# Substitutions in a minibinder against an OmpH family protein

We started with a 64-residue minibinder whose two helices lay against an OmpH family outer membrane protein from Phaeodactylibacter sp.

Target: MKKGLLILFLGGLFLPWNCKQDNRQPPGREEVFAIRDSLRNELLLRIGRAQQEINRQAEAMKNRAFDADQATARRLNQKARTVETAYEKLERQAQILVADSLMGDWSILEQETELLINEVSRELKTPF

Starting design: SQKEAILSQLKIMMILLIMQIEDLEEEKEKNEDEEEKEEIEEEIEILIAQLFYMYYMYQYIKNA

Modelled complex:
């Protein structure tokens, strides 16, 4: 396995990191944890916003289904169940992020959450 | 938008850097050879500097 120098290509821009910042030596481990917490909290906010939209849209679909013919009502209720399943998956991911932000493969969790949010967005835009 | 795509890419790269740093910290802790531990520490310091640079870029773009 390579030593994981995958990220170095971004440092190829004319960067002045061969010179230290003046009054704060290079950032230490404390700043790494603060950055991780900031990124975790941003992801939790995105999850919450997606869940609010799912709730709004699923409720609207169920209300429309009451007044629709049986075929349309079936499609609306099935679509509502699909997005509500995504809500539950998002809730589990939020619980993992809250409970243990230092464990597991955070990159995979971030990517899975973004894919799920994108899938929900596509589902909500698809005509009934 | 282009702004959101750039921010998303920077975020993924910062997460990968953080995970790399954590893996190296664990490797350093398990190592008994003082010279190898020093080499690992030097690599960690480079990655932390890159993370800090990306974090500044991320915050600058996000707040622009």
């Amino acid at each position: 396995m390579k030593k994981g120098l995958l990220i170095l290509f971004l440092g190829g821009l004319f960067l002045p990191w061969n010179c230290k910042q003046d009054n704060r030596q290079p950032p230490g481990r404390e700043e790494v944890f603060a950055i991780r917490d900031s990124l975790r909290n941003e992801l939790l906010l995105r999850i919450g916003r997606a869940q609010q939209e799912i709730n709004r849209q699923a409720e609207a679909m169920k209300n429309r289904a009451f007044d629709a013919d049986q075929a349309t009502a079936r499609r609306l209720n099935q679509k509502a169940r699909t997005v509500e399943t995504a809500y539950e998956k998002l809730e589990r991911q939020a619980q993992i992020l809250v409970a243990d932000s230092l464990m597991g493969d955070w990159s995979i969790l971030e990517q899975e959450t973004e894919l799920l949010i994108n899938e929900v967005s596509r589902e909500l835009k698809t005509p009934f | 938008s282009q702004k959101e795509a750039i921010l998303s890419q920077l975020k993924i790269m910062m997460i990968l850097l953080i995970m790399q740093i954590e893996d190296l910290e664990e490797e350093k802790e398990k190592n008994e050879d003082e010279e190898e531990k020093e080499e690992i520490e030097e690599e960690i310091e480079i990655l932390i500097a890159q993370l800090f640079y990306m974090y500044y870029m991320y915050q600058y773009i996000k707040n622009a």

The binder's first helix laid M14, I15 and I18 across the target's V32, R36, L39 and W106, while its second brought I48, L51 and Y55 against the target's V32 and I35. Salt bridges ringed this patch, joining binder K11 to target E110, E22 to R36, E25 and E41 to R29, and K62 to E42.

Every structure and outcome here was computed, and none was measured. A script chose the substitutions, and each candidate was compared with the baseline, the best design up to that point.

## I21V, E41L, L51M and Y58F

The first candidate carried I21V, E41L, L51M and Y58F, and was less likely to bind, by the model. It could not be placed reliably, so only the old contacts could guide us. Binder E41 had paired with target R29, Y58 had hydrogen-bonded to target E42, and L51 had rested on target V32 and I35, which I21 hardly reached in V32's case. Losing the polar groups may have mattered, but no substitution was isolated.

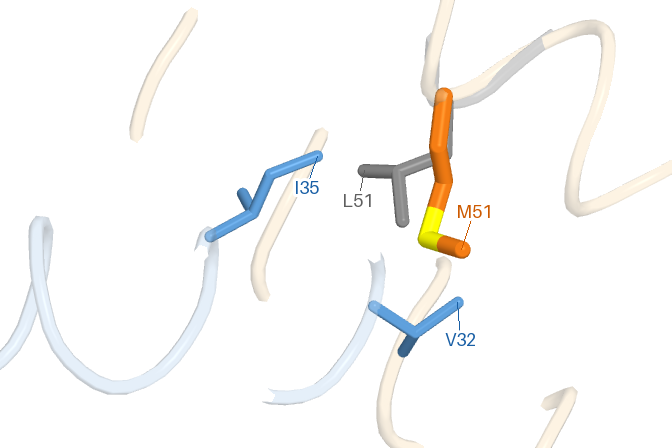
L51M is overlaid on the earlier pose near target V32 and I35, with the old side chain gray, the new one orange and target residues blue. In every panel, a dashed line is a polar contact in that particular model; the discussion ignores those that don't recur across predictions.

## I48F

On its own, I48F was predicted to be deleterious. The isoleucine had nestled against target P27 and V32, and with phenylalanine the complex became uncertain. A rigid ring was probably too bulky for that spot.

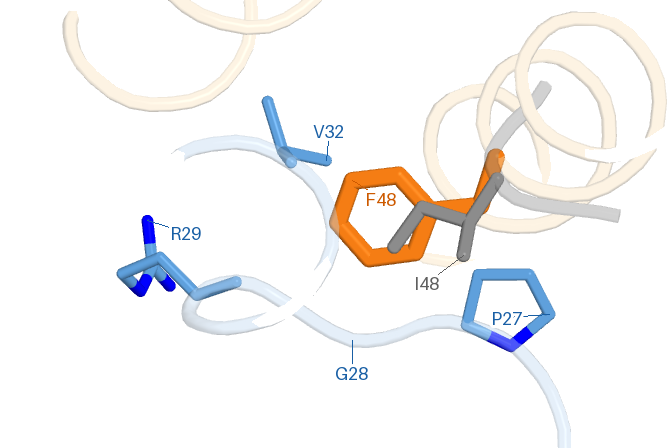
I48F is shown with target P27, G28, R29 and V32.

## E41V and Y58F

Pairing E41V with Y58F lowered predicted affinity and left no dependable pose. Valine could not keep the salt bridge to target R29, and phenylalanine lacked the hydroxyl for target E42. As in the first candidate, these losses came together, so either could have been responsible.

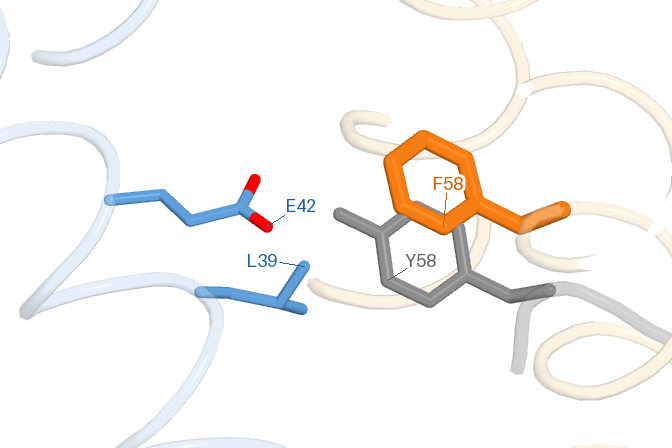
Y58F appears beside target L39 and E42.

## K62R

K62R was predicted to be neutral. Arginine formed the same salt bridge to target E42 as lysine, suggesting that either long, positive side chain would serve. The baseline kept lysine.

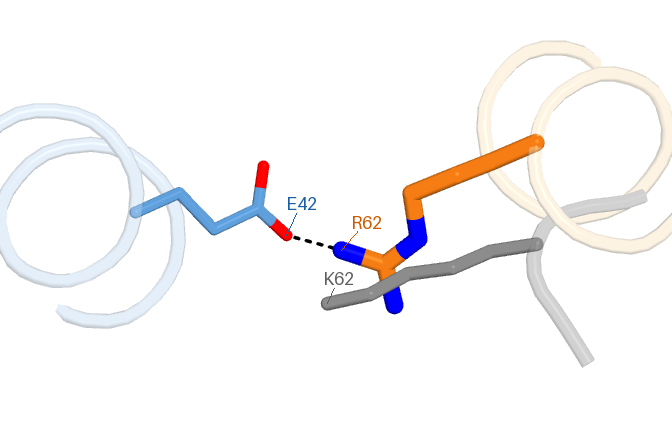
K62R is drawn with target E42.

## I18E

With I18E, the modelled interface deteriorated. Binder I18 had lain against target V32 and R36, and the variant had no trustworthy placement. Glutamate might seem a natural partner for arginine, but burying a charge beside valine probably cost more than any pairing could return.

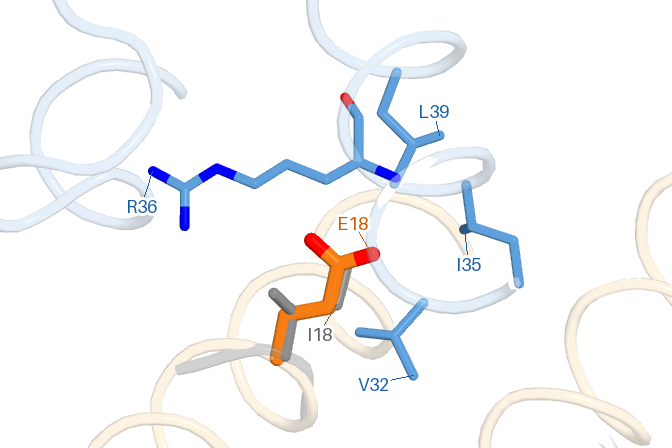
I18E is overlaid on the earlier pose among target V32, I35, R36 and L39.

## E41N

E41N left predicted affinity about the same and was not adopted. The salt bridge to target R29 became a hydrogen bond. Apparently this position could do without its charge, at least when a polar group still reached the arginine.

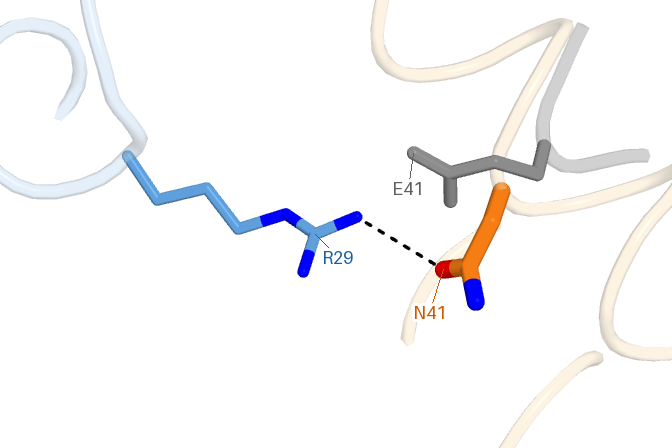
E41N is shown next to target R29.

## S8Q, E41V, Q59L and K62Y

Together, S8Q, E41V, Q59L and K62Y were expected to hurt. Binder S8 had held no consistent contact, and Q59 had only grazed target S38 and E42. The other substitutions removed the charges that paired with target R29 and E42. That was a plausible cause, though the model settled on no pose to confirm it.

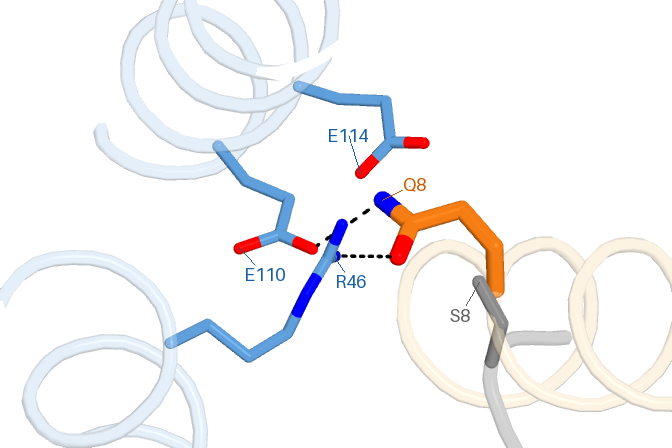
S8Q is pictured with target R46, E110 and E114.

## L17Y, K28R, Q50K and Y53R

Predicted affinity was lower with L17Y, K28R, Q50K and Y53R, and the pose was uncertain. Binder Y53 had leaned on target L15 and Q50 had brushed target I7 and L8, so new charges there may have been unwelcome. K28R kept a positive charge where lysine had sat near target R29, and L17 had made no lasting contact. We could not separate their effects.

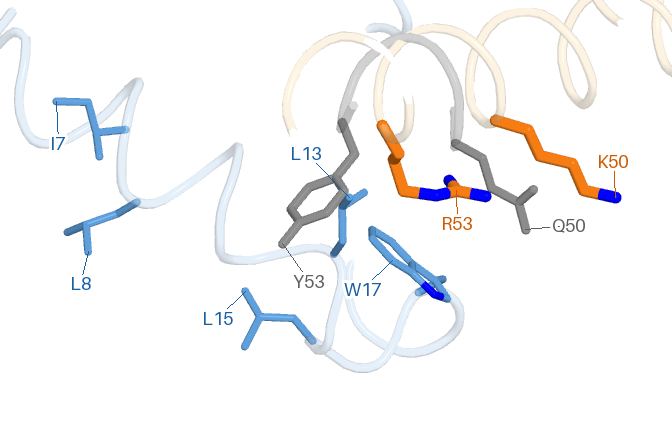
Y53R and Q50K are shown with target I7, L8, L13, L15 and W17.

## M13L

For M13L, the model saw essentially no change in the likelihood of binding. Methionine had only skimmed target F9 and L10, and leucine made no stable contact, so there seemed little to lose. The baseline stayed as it was.

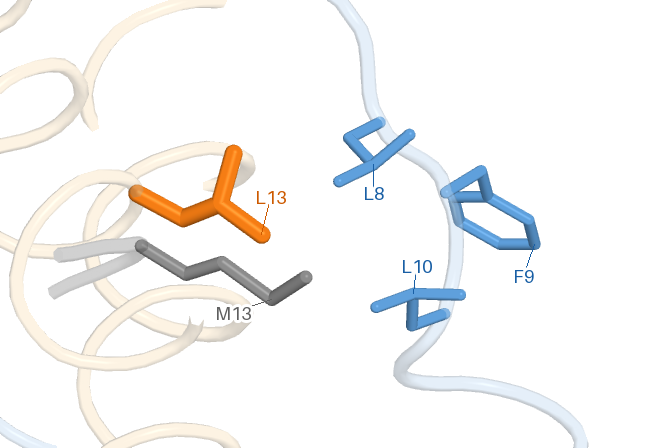
M13L appears with target L8, F9 and L10.

## I18S and Y53I

The combination of I18S and Y53I was predicted to be deleterious, and gave no reliable complex. Small, polar serine could hardly fill the space isoleucine had occupied against target V32 and R36. That reading agreed with I18E, although replacing binder Y53, which had touched target L15, could also have contributed.

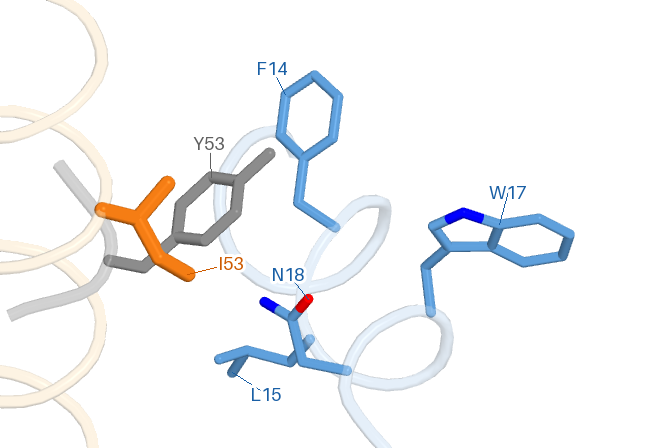
Y53I is drawn with target F14, L15, W17 and N18.

## E25D

E25D was expected to help, and it entered the baseline. Aspartate kept the salt bridge to target R29 but gave up glutamate's packing against it, while binder F52 gained contact with target I35. The shorter side chain may have let the helices settle differently, though the contacts did not fully explain the gain.

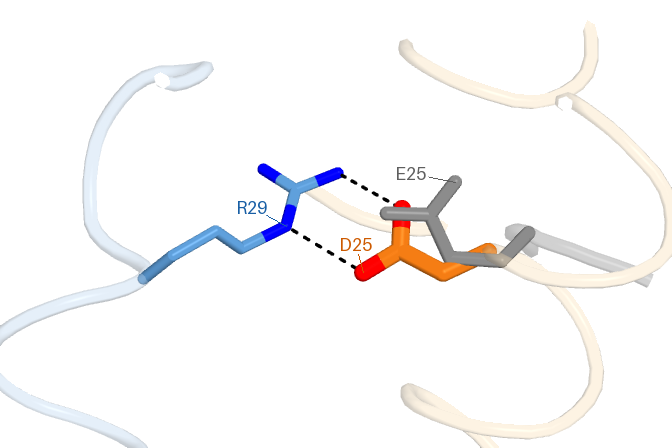
E25D is shown beside target R29.

## K11M and L16H

With K11M and L16H, the modelled interface improved, and both were carried forward. Methionine surrendered lysine's salt bridge to target E110, but lay against target L39, L43 and E110. Histidine hydrogen-bonded to target S107, which leucine had scarcely reached. Elsewhere, binder S8 found a hydrogen bond to E110 and Y55 met target S38. Wider hydrophobic contact and new hydrogen bonds probably outweighed the lost bridge, but the credit belonged to the pair.

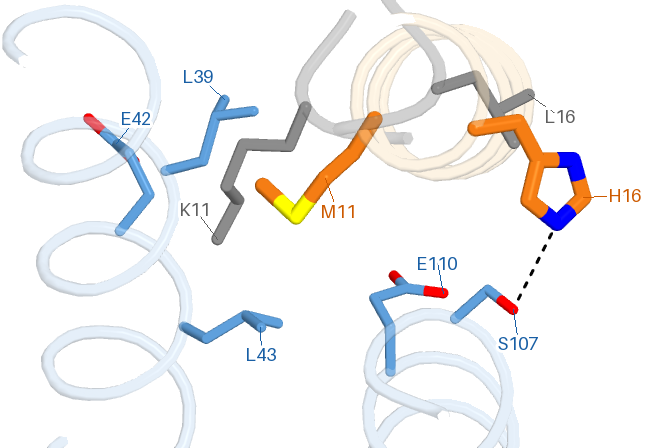
K11M and L16H are pictured with target L39, E42, L43, S107 and E110.

## S8N, I15L, E45L and Y55I

A candidate with S8N, I15L, E45L and Y55I was far less likely to bind, by the model, and could not be positioned with confidence. Binder S8 had hydrogen-bonded to target E110, I15 had sat on target W106 and S107, and Y55 had covered target I35 while hydrogen-bonding to S38. Only E45, just within reach of target P27, was peripheral. Disturbing both helices' contacts at once may explain the size of the drop.

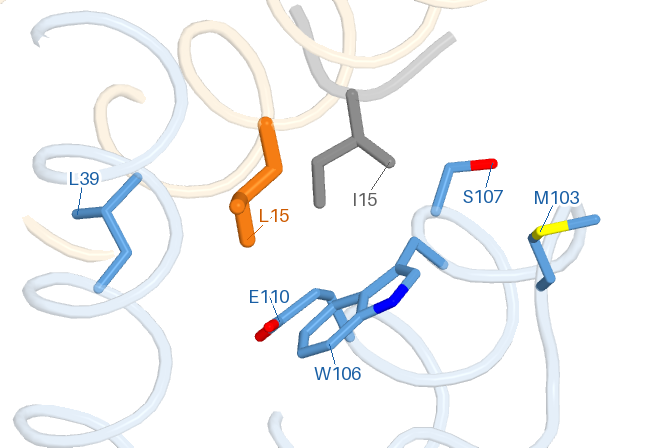
I15L is shown among target L39, M103, W106, S107 and E110.

## M14F, I18L, M19L and E41S

Predicted affinity was much lower with M14F, I18L, M19L and E41S. Binder M14 had touched target L39, I18 had contacted target V32, R36 and M103, and M19 had also met M103. These replacements stayed hydrophobic but changed shape, while E41S removed a charge facing target R29. A poorer fit seemed likely, although no credible pose emerged to locate it.

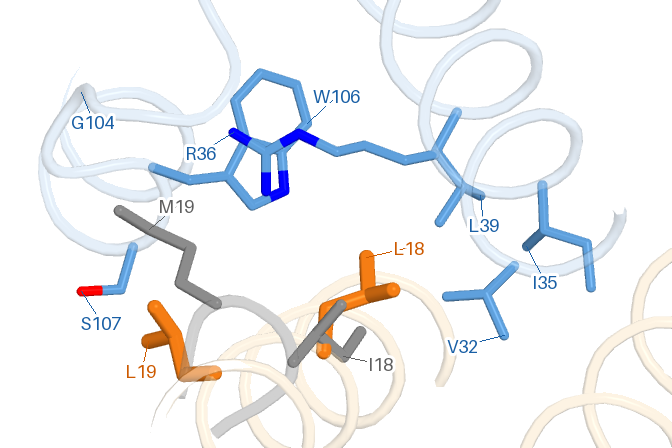
I18L and M19L appear with target V32, I35, R36, L39, G104, W106 and S107.

## E22F

The single substitution E22F was predicted to be beneficial and joined the baseline. Glutamate had formed a salt bridge with target R36, whereas phenylalanine lay against both R36 and target F33. An aromatic ring can rest along an arginine and against another ring, so extending the hydrophobic patch was apparently worth more than the charge pair.

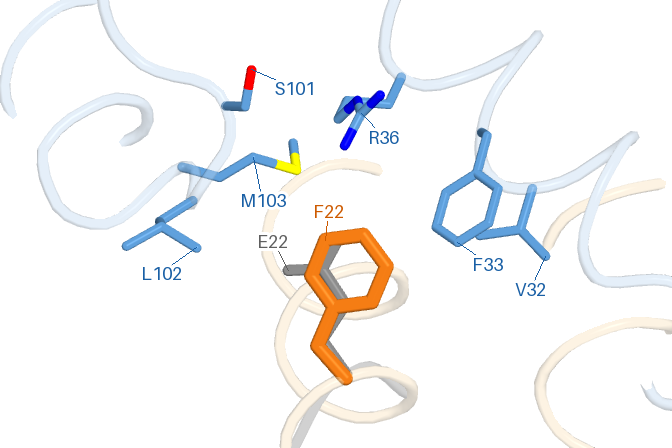
E22F is drawn with target V32, F33, R36, S101, L102 and M103.

## E4Q, M11F, E34G and Y53F

Adding E4Q, M11F, E34G and Y53F raised predicted affinity, and all were kept. Binder Q4 reached target R46, where glutamate had made no regular contact. F11 touched the same target L39, L43 and E110 as methionine, perhaps filling the site more fully. Binder I12 shifted from target E110 to S107, which I15 released. Positions 34 and 53 had no persistent target contact before or after, so they may have been passengers, but none was tested alone.

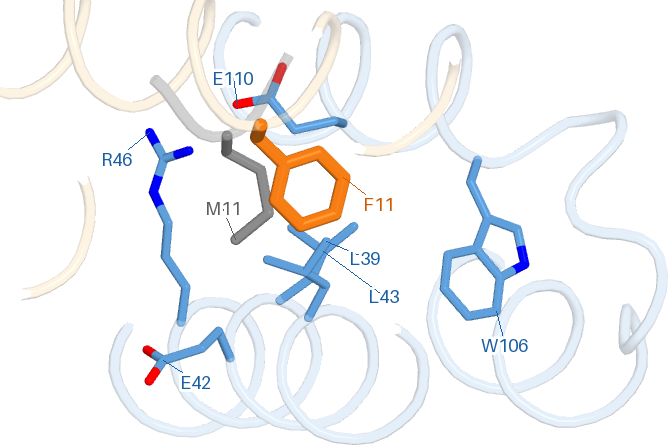
M11F is shown with target L39, E42, L43, R46, W106 and E110.

## F11R and K62Y

The modelled interface deteriorated with F11R and K62Y. Arginine restored a salt bridge to target E110, but lost target L43 and brought a positive charge near target R46. Tyrosine abandoned lysine's bridge to target E42. Binder I12 regained target E110, while Y55 lost its packing on target S38. The result fitted a preference for a nonpolar residue at position 11, though K62Y could equally have caused it.

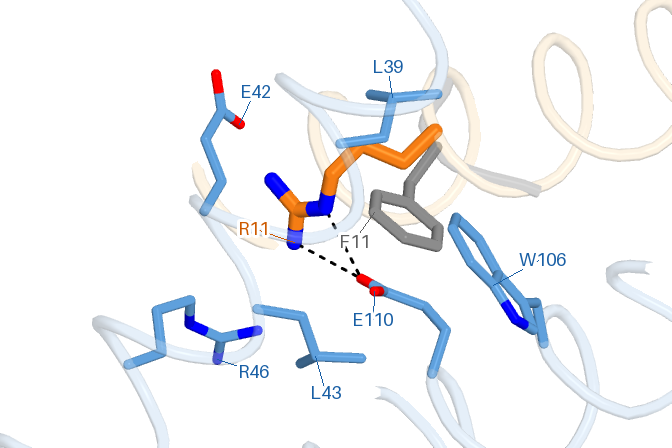
F11R is pictured with target L39, E42, L43, R46, W106 and E110.

## I15L and I18L

I15L with I18L was expected to hurt greatly. Binder L15 kept target L39 and W106 but traded M103 for S107 and E110, and binder L18 lost target V32. Although F11 gained target E42, S8 lost its hydrogen bond to E110, and I12 came away from target S107 and Q111. Leucine matches isoleucine in size but branches farther from the backbone, which may have shifted the whole helix. Each substitution had also appeared in an earlier large predicted loss, though never alone.

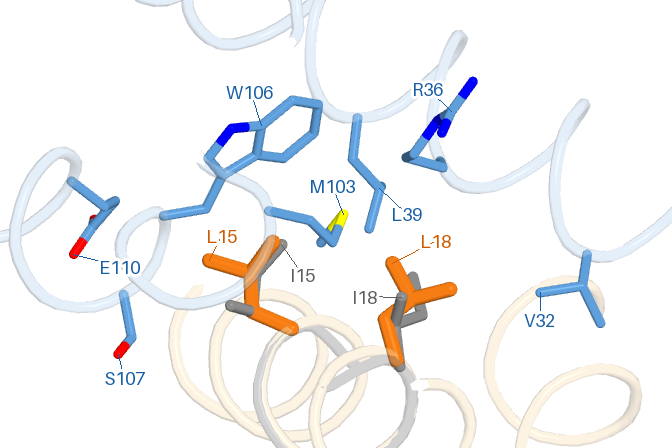
I15L and I18L are shown with target V32, R36, L39, M103, W106, S107 and E110, with the old binder overlaid on the new pose.

## The resulting design

The best design differed from the start by E4Q, K11F, L16H, E22F, E25D, E34G and Y53F. It was far more likely to bind, by the model, and its predicted interface was confident.

Final design: SQKQAILSQLFIMMIHLIMQIFDLDEEKEKNEDGEEKEEIEEEIEILIAQLFFMYYMYQYIKNA

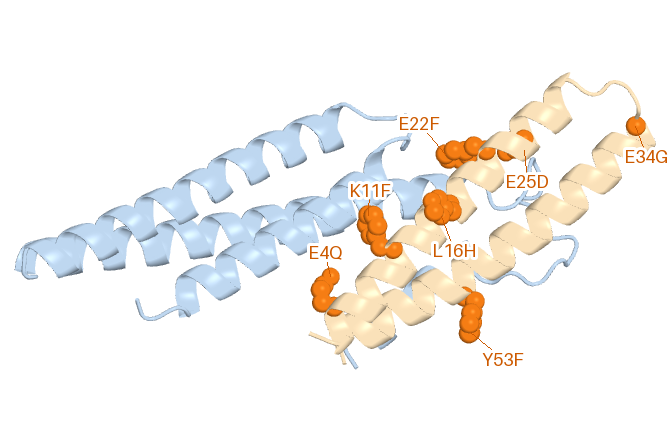
The final complex shows the target in pale blue, the binder in pale orange and the side chains that differ from the start as orange spheres.

## What this target wanted

The predictions favored a closely fitted hydrophobic stripe on the binder's first helix. Its middle was M14, I15, I18 and M19, against target V32, R36, L39, M103 and W106, with isoleucine preferred at 15 and 18. Phenylalanines extended it, with F22 on target F33 and R36 and, on less direct evidence, F11 on target L39 and L43. On the second helix, I48, L51, F52 and Y55 covered the surface around target V32 and I35.

At the rim, the predictions favored aspartate at binder position 25 and glutamate or asparagine at 41, both facing target R29, and lysine or arginine at 62, facing target E42. Binder S8 and Y55 supplied hydrogen bonds to target E110 and S38.

The clearest things to avoid were a charge at binder position 18, a bulky ring at 48, and leucine at both 15 and 18. Candidates that stripped polar partners from target R29 and E42 also fared poorly, though always with several substitutions at once. In these models, a salt bridge could be worth trading when a nonpolar side chain reached more of the target's hydrophobic surface.